# Reading a Designed Interface on a Death-on-Curing Toxin

The target is a bacterial death-on-curing family toxin from a type II toxin-antitoxin system.

Target sequence: MDGASAARARPIGGGGHREAARPADDETGRVVPRYLTTEELVDLAVVAAGPTVGIRDIGLLESAAARPQTSVFGSEAYESLLEKAAALLHSIVANHPLVDGNKRLGFLAAATFLELNGLRLADPDAVEDKAYDLVIAVASGRLAEVGEIADGLLALLAE

Starting binder sequence: DDEREEAFRRLVRRFGRRRPSVLIRALEFAYRFFAKLIESGDDDDDDDDDDDDDEDDAEELRELLDAVRSLL

Folding the sequences together gives this model.
Amino acid sequence: MDGASAARARPIGGGGHREAARPADDETGRVVPRYLTTEELVDLAVVAAGPTVGIRDIGLLESAAARPQTSVFGSEAYESLLEKAAALLHSIVANHPLVDGNKRLGFLAAATFLELNGLRLADPDAVEDKAYDLVIAVASGRLAEVGEIADGLLALLAE
Amino acid sequence: DDEREEAFRRLVRRFGRRRPSVLIRALEFAYRFFAKLIESGDDDDDDDDDDDDDEDDAEELRELLDAVRSLL
Repeated sequence: MDGASAARARPIGGGGHREAARPADDETGRVVPRYLTTEELVDLAVVAAGPTVGIRDIGLLESAAARPQTSVFGSEAYESLLEKAAALLHSIVANHPLVDGNKRLGFLAAATFLELNGLRLADPDAVEDKAYDLVIAVASGRLAEVGEIADGLLALLAE
Repeated sequence: DDEREEAFRRLVRRFGRRRPSVLIRALEFAYRFFAKLIESGDDDDDDDDDDDDDEDDAEELRELLDAVRSLL
């Protein structure tokens, strides 16, 4: 359940009524992640920062939307859902596509991505300080590696 | 306000009728984070002459969350 990859948080064929072997089903039943689009990031920005939110550079929003599904030499650059969410968070918080509200958008977008893909977040009261410290570390540049950011996001998930 | 609600409703439609709670859960989680940013003064990405806007934004988001809960 709390394995190395968020993609494993949702076993296929392993529901309570079925005892099918997980490794074989996983190999044949791969699920494509649900990615957020640029339009969805704009709508999330309006939700998080209000209708007057300023978009500083729409190209940076486009890049953020594309980054979780980046491919390098035919392979995914970010294999796990947590790494994909981390790349999304980093792209928004560190690169500042908005005039203001980038921390709010980045966190809301990452949280939405995780929930859309079946990774349930913990009780917010239990992990509020961890979430805050993570985003501030990304914004300040203290934390820039996707794997380290993904580890921070893992700590926010429900067990 | 109305534009924030419209954006929210567009997102709910795009995420699928079977999953309206996805955005609700994400917002409930994010709301705590937003409140902490505003309380700490860390929400600004640029120099801002007035902090009143941050307090209004937090209150508006709380009202949006409450309104959305009534839809469920």

Every structure and every binding outcome below is computed by a model that judges predicted interfaces; none is measured.

## Helix 1 and its partner helix

Step 1 combines E3S and R14Y. In the starting design, which is the first baseline, the binder's Glu3 packs on the target's Pro51. Binder Arg14 forms salt bridges with the target's Glu39 and Glu40, packs on Glu40, and hydrogen-bonds to Arg34 through its own backbone. With both mutations in place, the modelled interface stays about level, so the baseline is unchanged. Tyr14 loses the salt bridges but keeps the backbone hydrogen bond and the packing on Glu40, while Ser3 makes only slight contact with Val46 and Pro51. A plausible inference is that Arg14's salt bridges add little to the predicted binding.

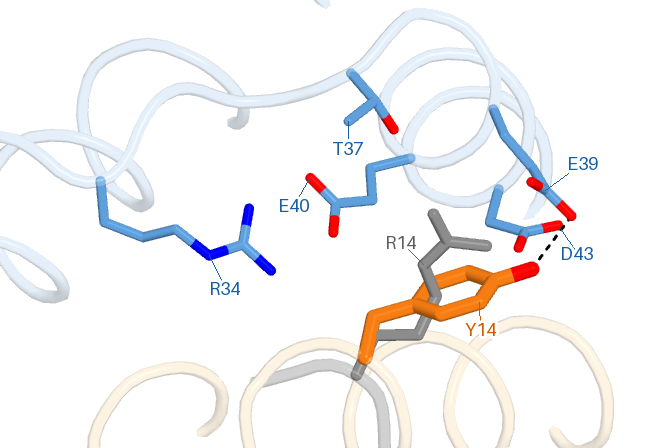
R14Y in close-up, with the old side chain in gray, the new one in orange, and the target's Arg34, Glu39 and Glu40 among the residues in blue. Only one of the repeated predictions is pictured each time, with dashes for its possible hydrogen bonds; only those that persist from model to model count as bonds in the text.

Step 2 combines F8K and F34N, both on the binder. Phe8 only grazes the target's Val47, whereas Phe34, on helix 2, packs on Ala48 and Arg104. The modelled interface deteriorates severely, and the baseline stays. The model no longer places either new residue dependably, so there are no new contacts to interpret. Both mutations replace a greasy aromatic ring with a polar side chain, which probably weakens hydrophobic packing, but this step cannot say which one matters more.

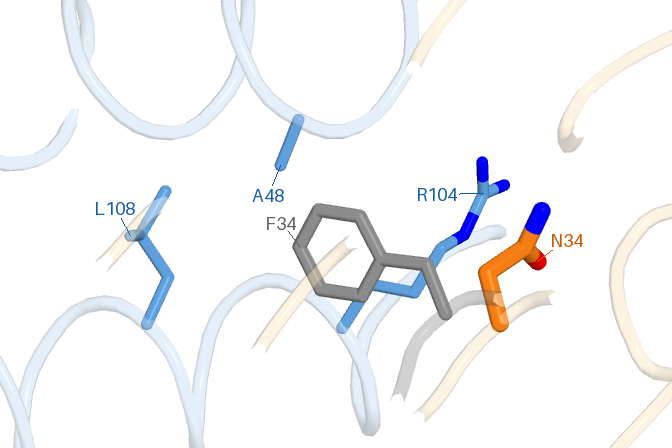
F34N in close-up, with the target's Ala48, Arg104 and Leu108.

Step 3 combines D1N and R14H. Binder Asp1 packs on the target's Pro51, and Arg14 has the contacts described in step 1. The modelled interface again holds about even, and the baseline is kept. Asn1 has no lasting contact with the target. His14 gives up the salt bridges but hydrogen-bonds to Glu40, packs on it, and keeps the backbone hydrogen bond to Arg34. As with tyrosine, position 14 seems to tolerate losing its full positive charge.

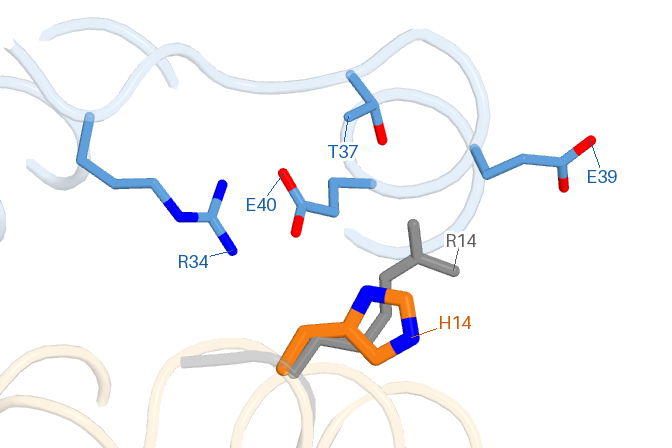
R14H in close-up, with the target's Arg34, Thr37, Glu39 and Glu40.

## Helix 2 and the loops at its ends

Step 4 combines L23M, on helix 2, and D44S, in the acidic loop that follows it. Leu23 lightly touches the target's Leu44 and Thr112. Asp44 sits near the target's Asp100, an unfavorable pairing of like charges. The modelled interface improves, and the double mutant becomes the new baseline. Met23 now packs on Leu44, and Ser44 lies near Lys103 with only marginal contact. Better packing and relief from the like charge could both contribute, but the two mutations are never separated.

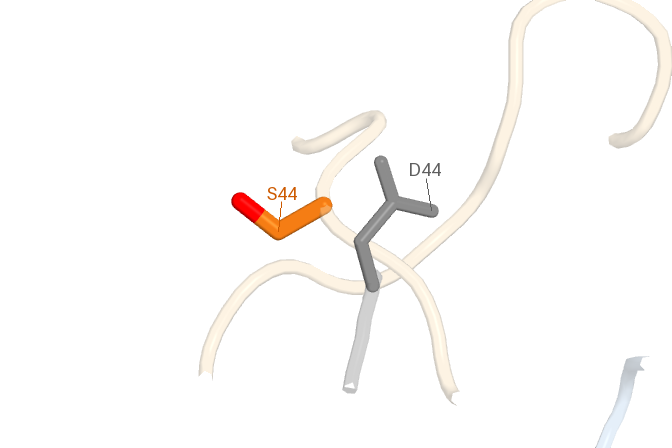
D44S in close-up, with the old binder laid onto the new pose and no target residue close enough to be drawn.

Step 5 combines F29E and K36G. Binder Phe29 is buried against the target's Phe107, Leu121, Pro124, Val127 and Leu156. Lys36 packs on Glu128 and Tyr132 and forms a salt bridge with Asp129. The modelled interface deteriorates severely, so the baseline stands. Glu29 still reaches Phe107, Leu121 and Pro124 but loses Val127 and Leu156; Gly36 loses the salt bridge and barely meets Tyr132. The likely cost is a charge placed in a greasy pocket, a lost salt bridge, or both.

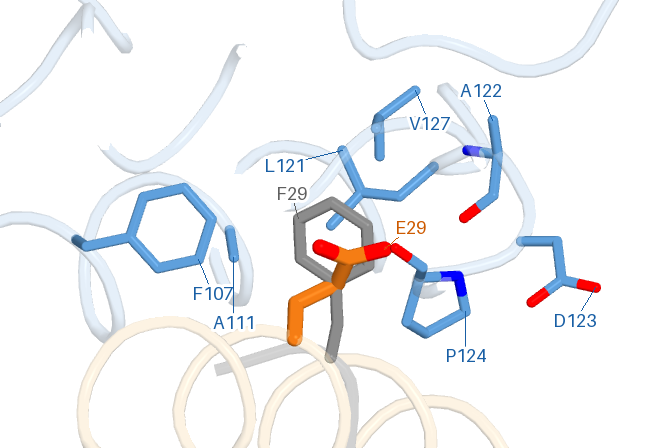
F29E in close-up, with target residues including Phe107, Leu121, Pro124 and Val127.

Step 6 pairs F29E with F34Q. Phe29 has the same hydrophobic neighbors as before, and Phe34 packs on the target's Ala48, Arg104 and Leu108. The modelled interface again deteriorates severely, and the baseline is retained. Neither new side chain has a trustworthy position, so contacts cannot explain the details. The loss of two aromatic rings from a largely hydrophobic surface is the simplest inference.

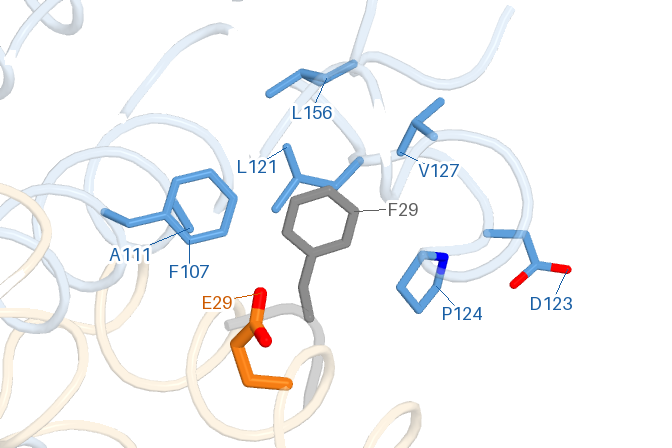
F29E in close-up, laid onto the earlier design's pose, with target residues including Phe107, Leu121, Pro124, Val127 and Leu156.

Step 7 combines S21P and D43N, both in binder loops. In the baseline's current pose, neither Ser21 nor Asp43 has a lasting contact with the target. The modelled interface is essentially unchanged, and the baseline remains. Pro21 still makes no steady contact. Asn43 hydrogen-bonds to and packs on the target's Arg104, yet these additions bring no overall gain. The contacts alone do not show why.

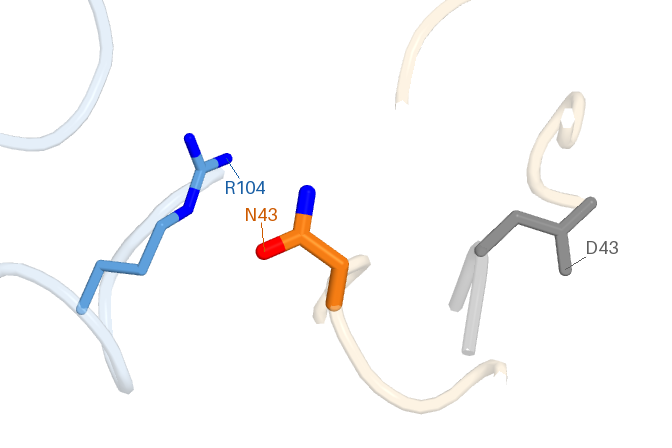
D43N in close-up, with the old binder laid onto the new pose and the target's Arg104.

Step 8 combines R32M on helix 2 and L61F on helix 3. Binder Arg32 packs on the target's Pro124 and forms a salt bridge with Asp125; Leu61 lightly brushes Arg104. The modelled interface deteriorates, and the baseline is not replaced. Met32 keeps Pro124 but, being uncharged, cannot keep the salt bridge. Phe61 gains packing on Ala48, while binder Phe34 loses its own contact there. The missing charge at position 32 may explain part of the decline, though L61F could also contribute.

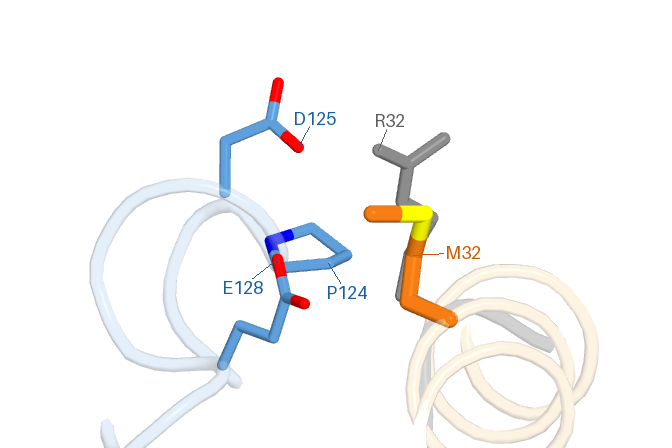
R32M in close-up, with the target's Pro124, Asp125 and Glu128.

Step 9 combines F29L and L37M. Phe29 fills the pocket described in step 5, and binder Leu37 packs on the target's Tyr132. The modelled interface deteriorates, leaving the baseline in place. Leu29 retains Phe107, Leu121, Pro124 and Val127 but loses Leu156, while Met37 packs on both Lys103 and Tyr132. Leucine is greasy but smaller than phenylalanine and has no ring, so it probably fills this pocket less well.

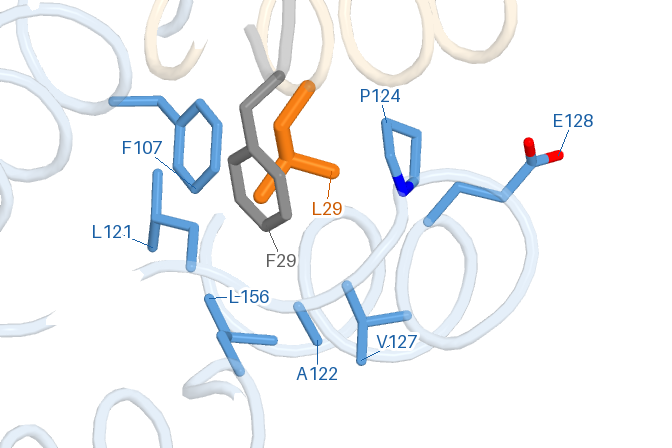
F29L in close-up, with target residues including Phe107, Leu121, Pro124, Val127 and Leu156.

## Helix 2 beside Glu115

Step 10 combines R25E and L27F. Binder Arg25 packs on and forms a salt bridge with the target's Glu115. Leu27 packs on Val47 and Leu108. The modelled interface improves, and this design becomes the new baseline. Glu25 now lies near Glu115 with the same charge, and Phe27 keeps Val47 but loses Leu108. Elsewhere, binder Arg4 hydrogen-bonds to the backbone of the target's Ala48 and packs on Gly50. The local contacts do not readily explain the gain, and neither mutation can claim it alone.

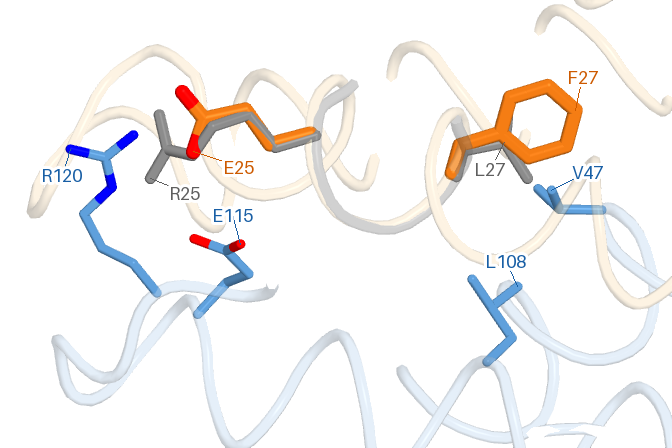
L27F and R25E in close-up, with the target's Val47, Leu108, Glu115 and Arg120.

Step 11 combines E25R, which restores the original residue, and L64V on helix 3. Binder Glu25 lies near the target's Glu115, and Leu64 slightly touches Val47. The modelled interface deteriorates, so the baseline holds. Arg25 regains its salt bridge with Glu115 but also sits close to Arg120, while binder Arg19 loses its own salt bridge with Glu115. Like charge beside Arg120 may be one cost, although L64V changes at the same time.

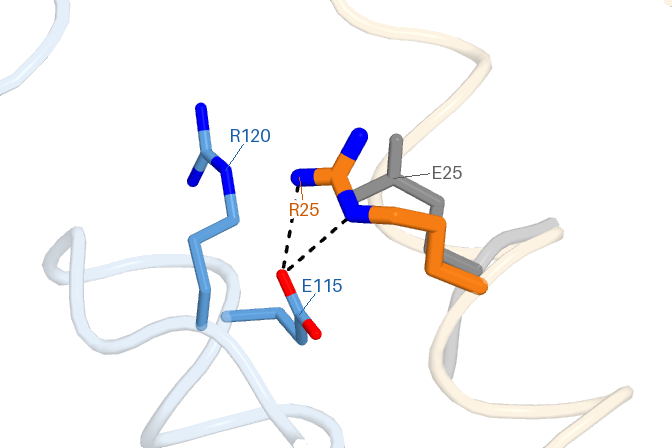
E25R in close-up, with the target's Glu115 and Arg120.

## The loop beside Tyr132 and Arg104

Step 12 combines S40T and D42Q. Binder Ser40 packs on the target's Tyr132. Asp42 packs on and hydrogen-bonds to Tyr132, and its backbone hydrogen-bonds to Lys103. The modelled interface shows no real change, and the baseline stays. Thr40 gains a hydrogen bond to Tyr132 while Gln42 loses one; Gln42 keeps the backbone bond and also packs on Ile136. This apparent exchange of polar contacts fits the level result.

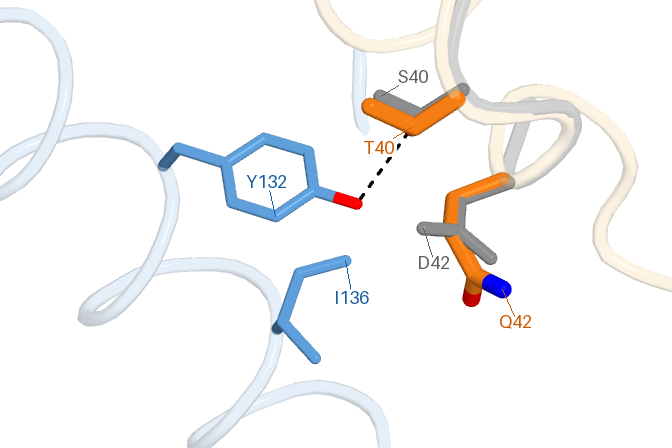
D42Q and S40T in close-up, with the target's Tyr132 and Ile136.

Step 13 pairs D42Q with F34Q. Binder Asp42 has the contacts just described, and Phe34 packs on the target's Ala48, Arg104 and Leu108. The modelled interface deteriorates severely, and the baseline is unchanged. Gln42 behaves as it does in step 12, but Gln34 keeps only Arg104. Because D42Q is also present in the level result of step 12, the loss of Phe34's hydrophobic packing is the likelier cause, though not a proven one.

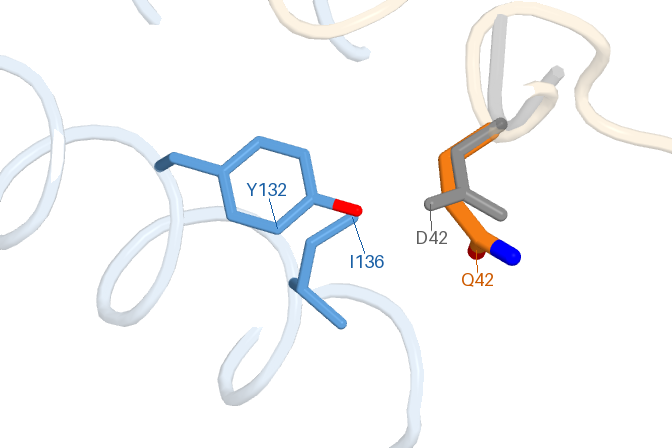
D42Q in close-up, with the target's Tyr132 and Ile136.

Step 14 combines R19N and D43N. Binder Arg19 forms a salt bridge with the target's Glu115 and hydrogen-bonds to its backbone; Asp43 forms a salt bridge with Arg104. The modelled interface remains about as good as before, without displacing the baseline. Asn19 leaves Glu115 and only skims the target's Ala20. Asn43 replaces its salt bridge with a hydrogen bond and packing on Arg104, which may preserve enough of that polar contact.

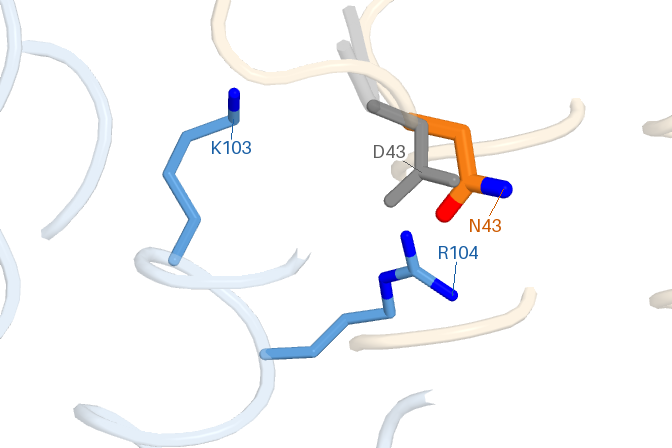
D43N in close-up, with the target's Lys103 and Arg104.

## Where the two helices meet the hydrophobic surface

Step 15 combines F15Y on helix 1 and A30L on helix 2. Binder Phe15 packs on the target's Arg34, Leu36, Glu40, Thr112 and Leu116, and Ala30 packs on Phe107 and Leu108. The modelled interface deteriorates severely, and the baseline survives. Tyr15 gains a hydrogen bond to Glu40 but loses Leu36. Leu30 reaches Ala48, Arg104 and Leu108, while binder Phe34 loses Ala48 and Leu108. The larger Leu30 may crowd Phe34, but the share due to F15Y is unknown.

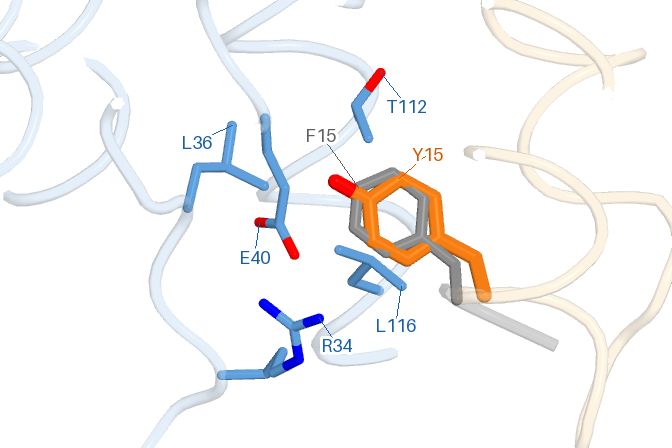
F15Y in close-up, with the target's Arg34, Leu36, Glu40, Thr112 and Leu116.

Step 16 combines E25R and F29L. Binder Glu25 lies near the target's Glu115, and Phe29 packs on Phe107, Leu121, Pro124 and Val127. The modelled interface deteriorates, and the baseline is retained. Arg25 packs on Glu115 and Arg120, this time without a salt bridge to Glu115. Leu29 keeps all four of Phe29's contacts and adds Glu128, so contact identity alone does not explain the loss. Poorer filling by the smaller Leu29 remains a reasonable inference.

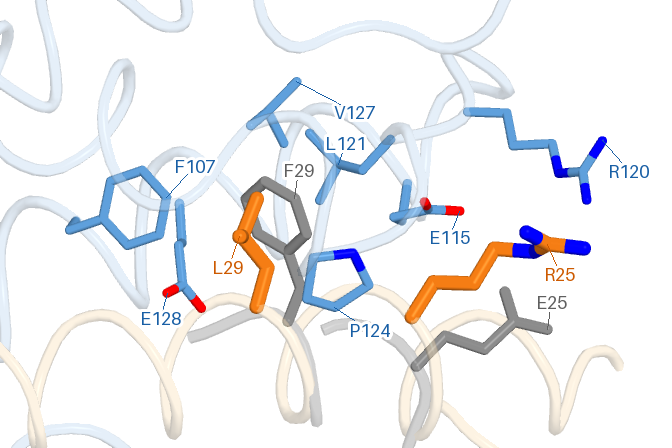
F29L and E25R in close-up, with target residues including Phe107, Glu115, Arg120, Pro124 and Glu128.

Step 17 pairs F29L with K36G. Phe29 has the contacts listed in step 16, and binder Lys36 packs on the target's Glu128 and Tyr132 and forms salt bridges with Glu128 and Asp129. The modelled interface deteriorates severely, so the baseline is not replaced. Leu29 again keeps the same four neighbors, but Gly36 loses both salt bridges and nearly all contact with Tyr132. Removing the positive side chain probably adds to the damage.

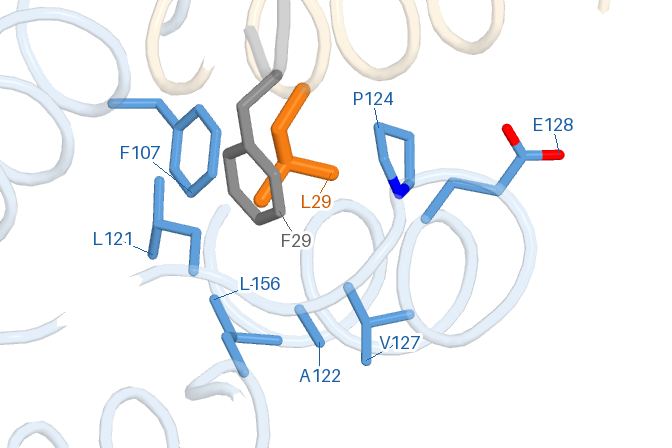
F29L in close-up, with target residues including Phe107, Leu121, Pro124, Val127 and Leu156.

The best design overall is the baseline set in step 10, carrying L23M, D44S, R25E and L27F. Its modelled interface is far better than that of the starting design.

Final binder sequence: DDEREEAFRRLVRRFGRRRPSVMIEAFEFAYRFFAKLIESGDDSDDDDDDDDDDEDDAEELRELLDAVRSLL

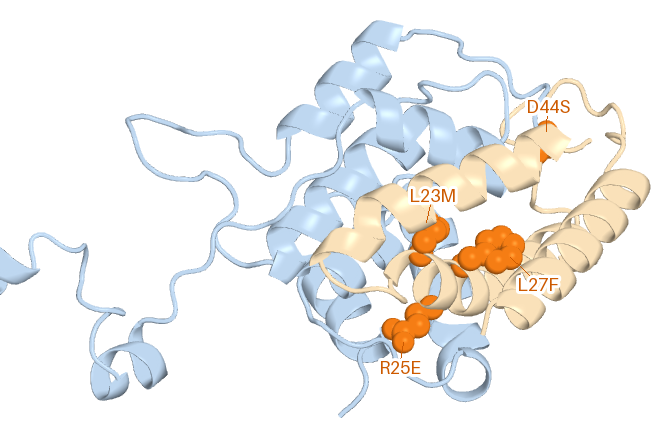
The whole final complex, with the target in pale blue, the binder in pale orange, and the side chains that differ from the start as orange spheres.

## What this target wants from a binder

The predictions favor a greasy helix 2 with positive charge along its edge. Position 29 favors phenylalanine against the target's Phe107, Leu121, Pro124 and Val127: every combination with leucine is worse, and every one with glutamate is far worse. Position 34 favors a large hydrophobic ring near Ala48, Arg104 and Leu108, since every combination with asparagine or glutamine there is far worse. None of these mutations is tested alone.

Around that core, Lys36 and Arg32 suit the acidic patch of Glu128, Asp129 and Asp125. Small Ala30 and greasy Phe15 are best left alone, though their one test changes both. Glutamate at 25 with phenylalanine at 27, and methionine at 23 with serine at 44, are favored as pairs; the credit within each pair remains open.

Positions 14, 40, 42 and 43 tolerate the polar or aromatic replacements tried, so they are gentler places to vary. The main things to avoid are polar or charged side chains in the hydrophobic core, loss of positive charge beside the acidic patch, and added bulk at position 30.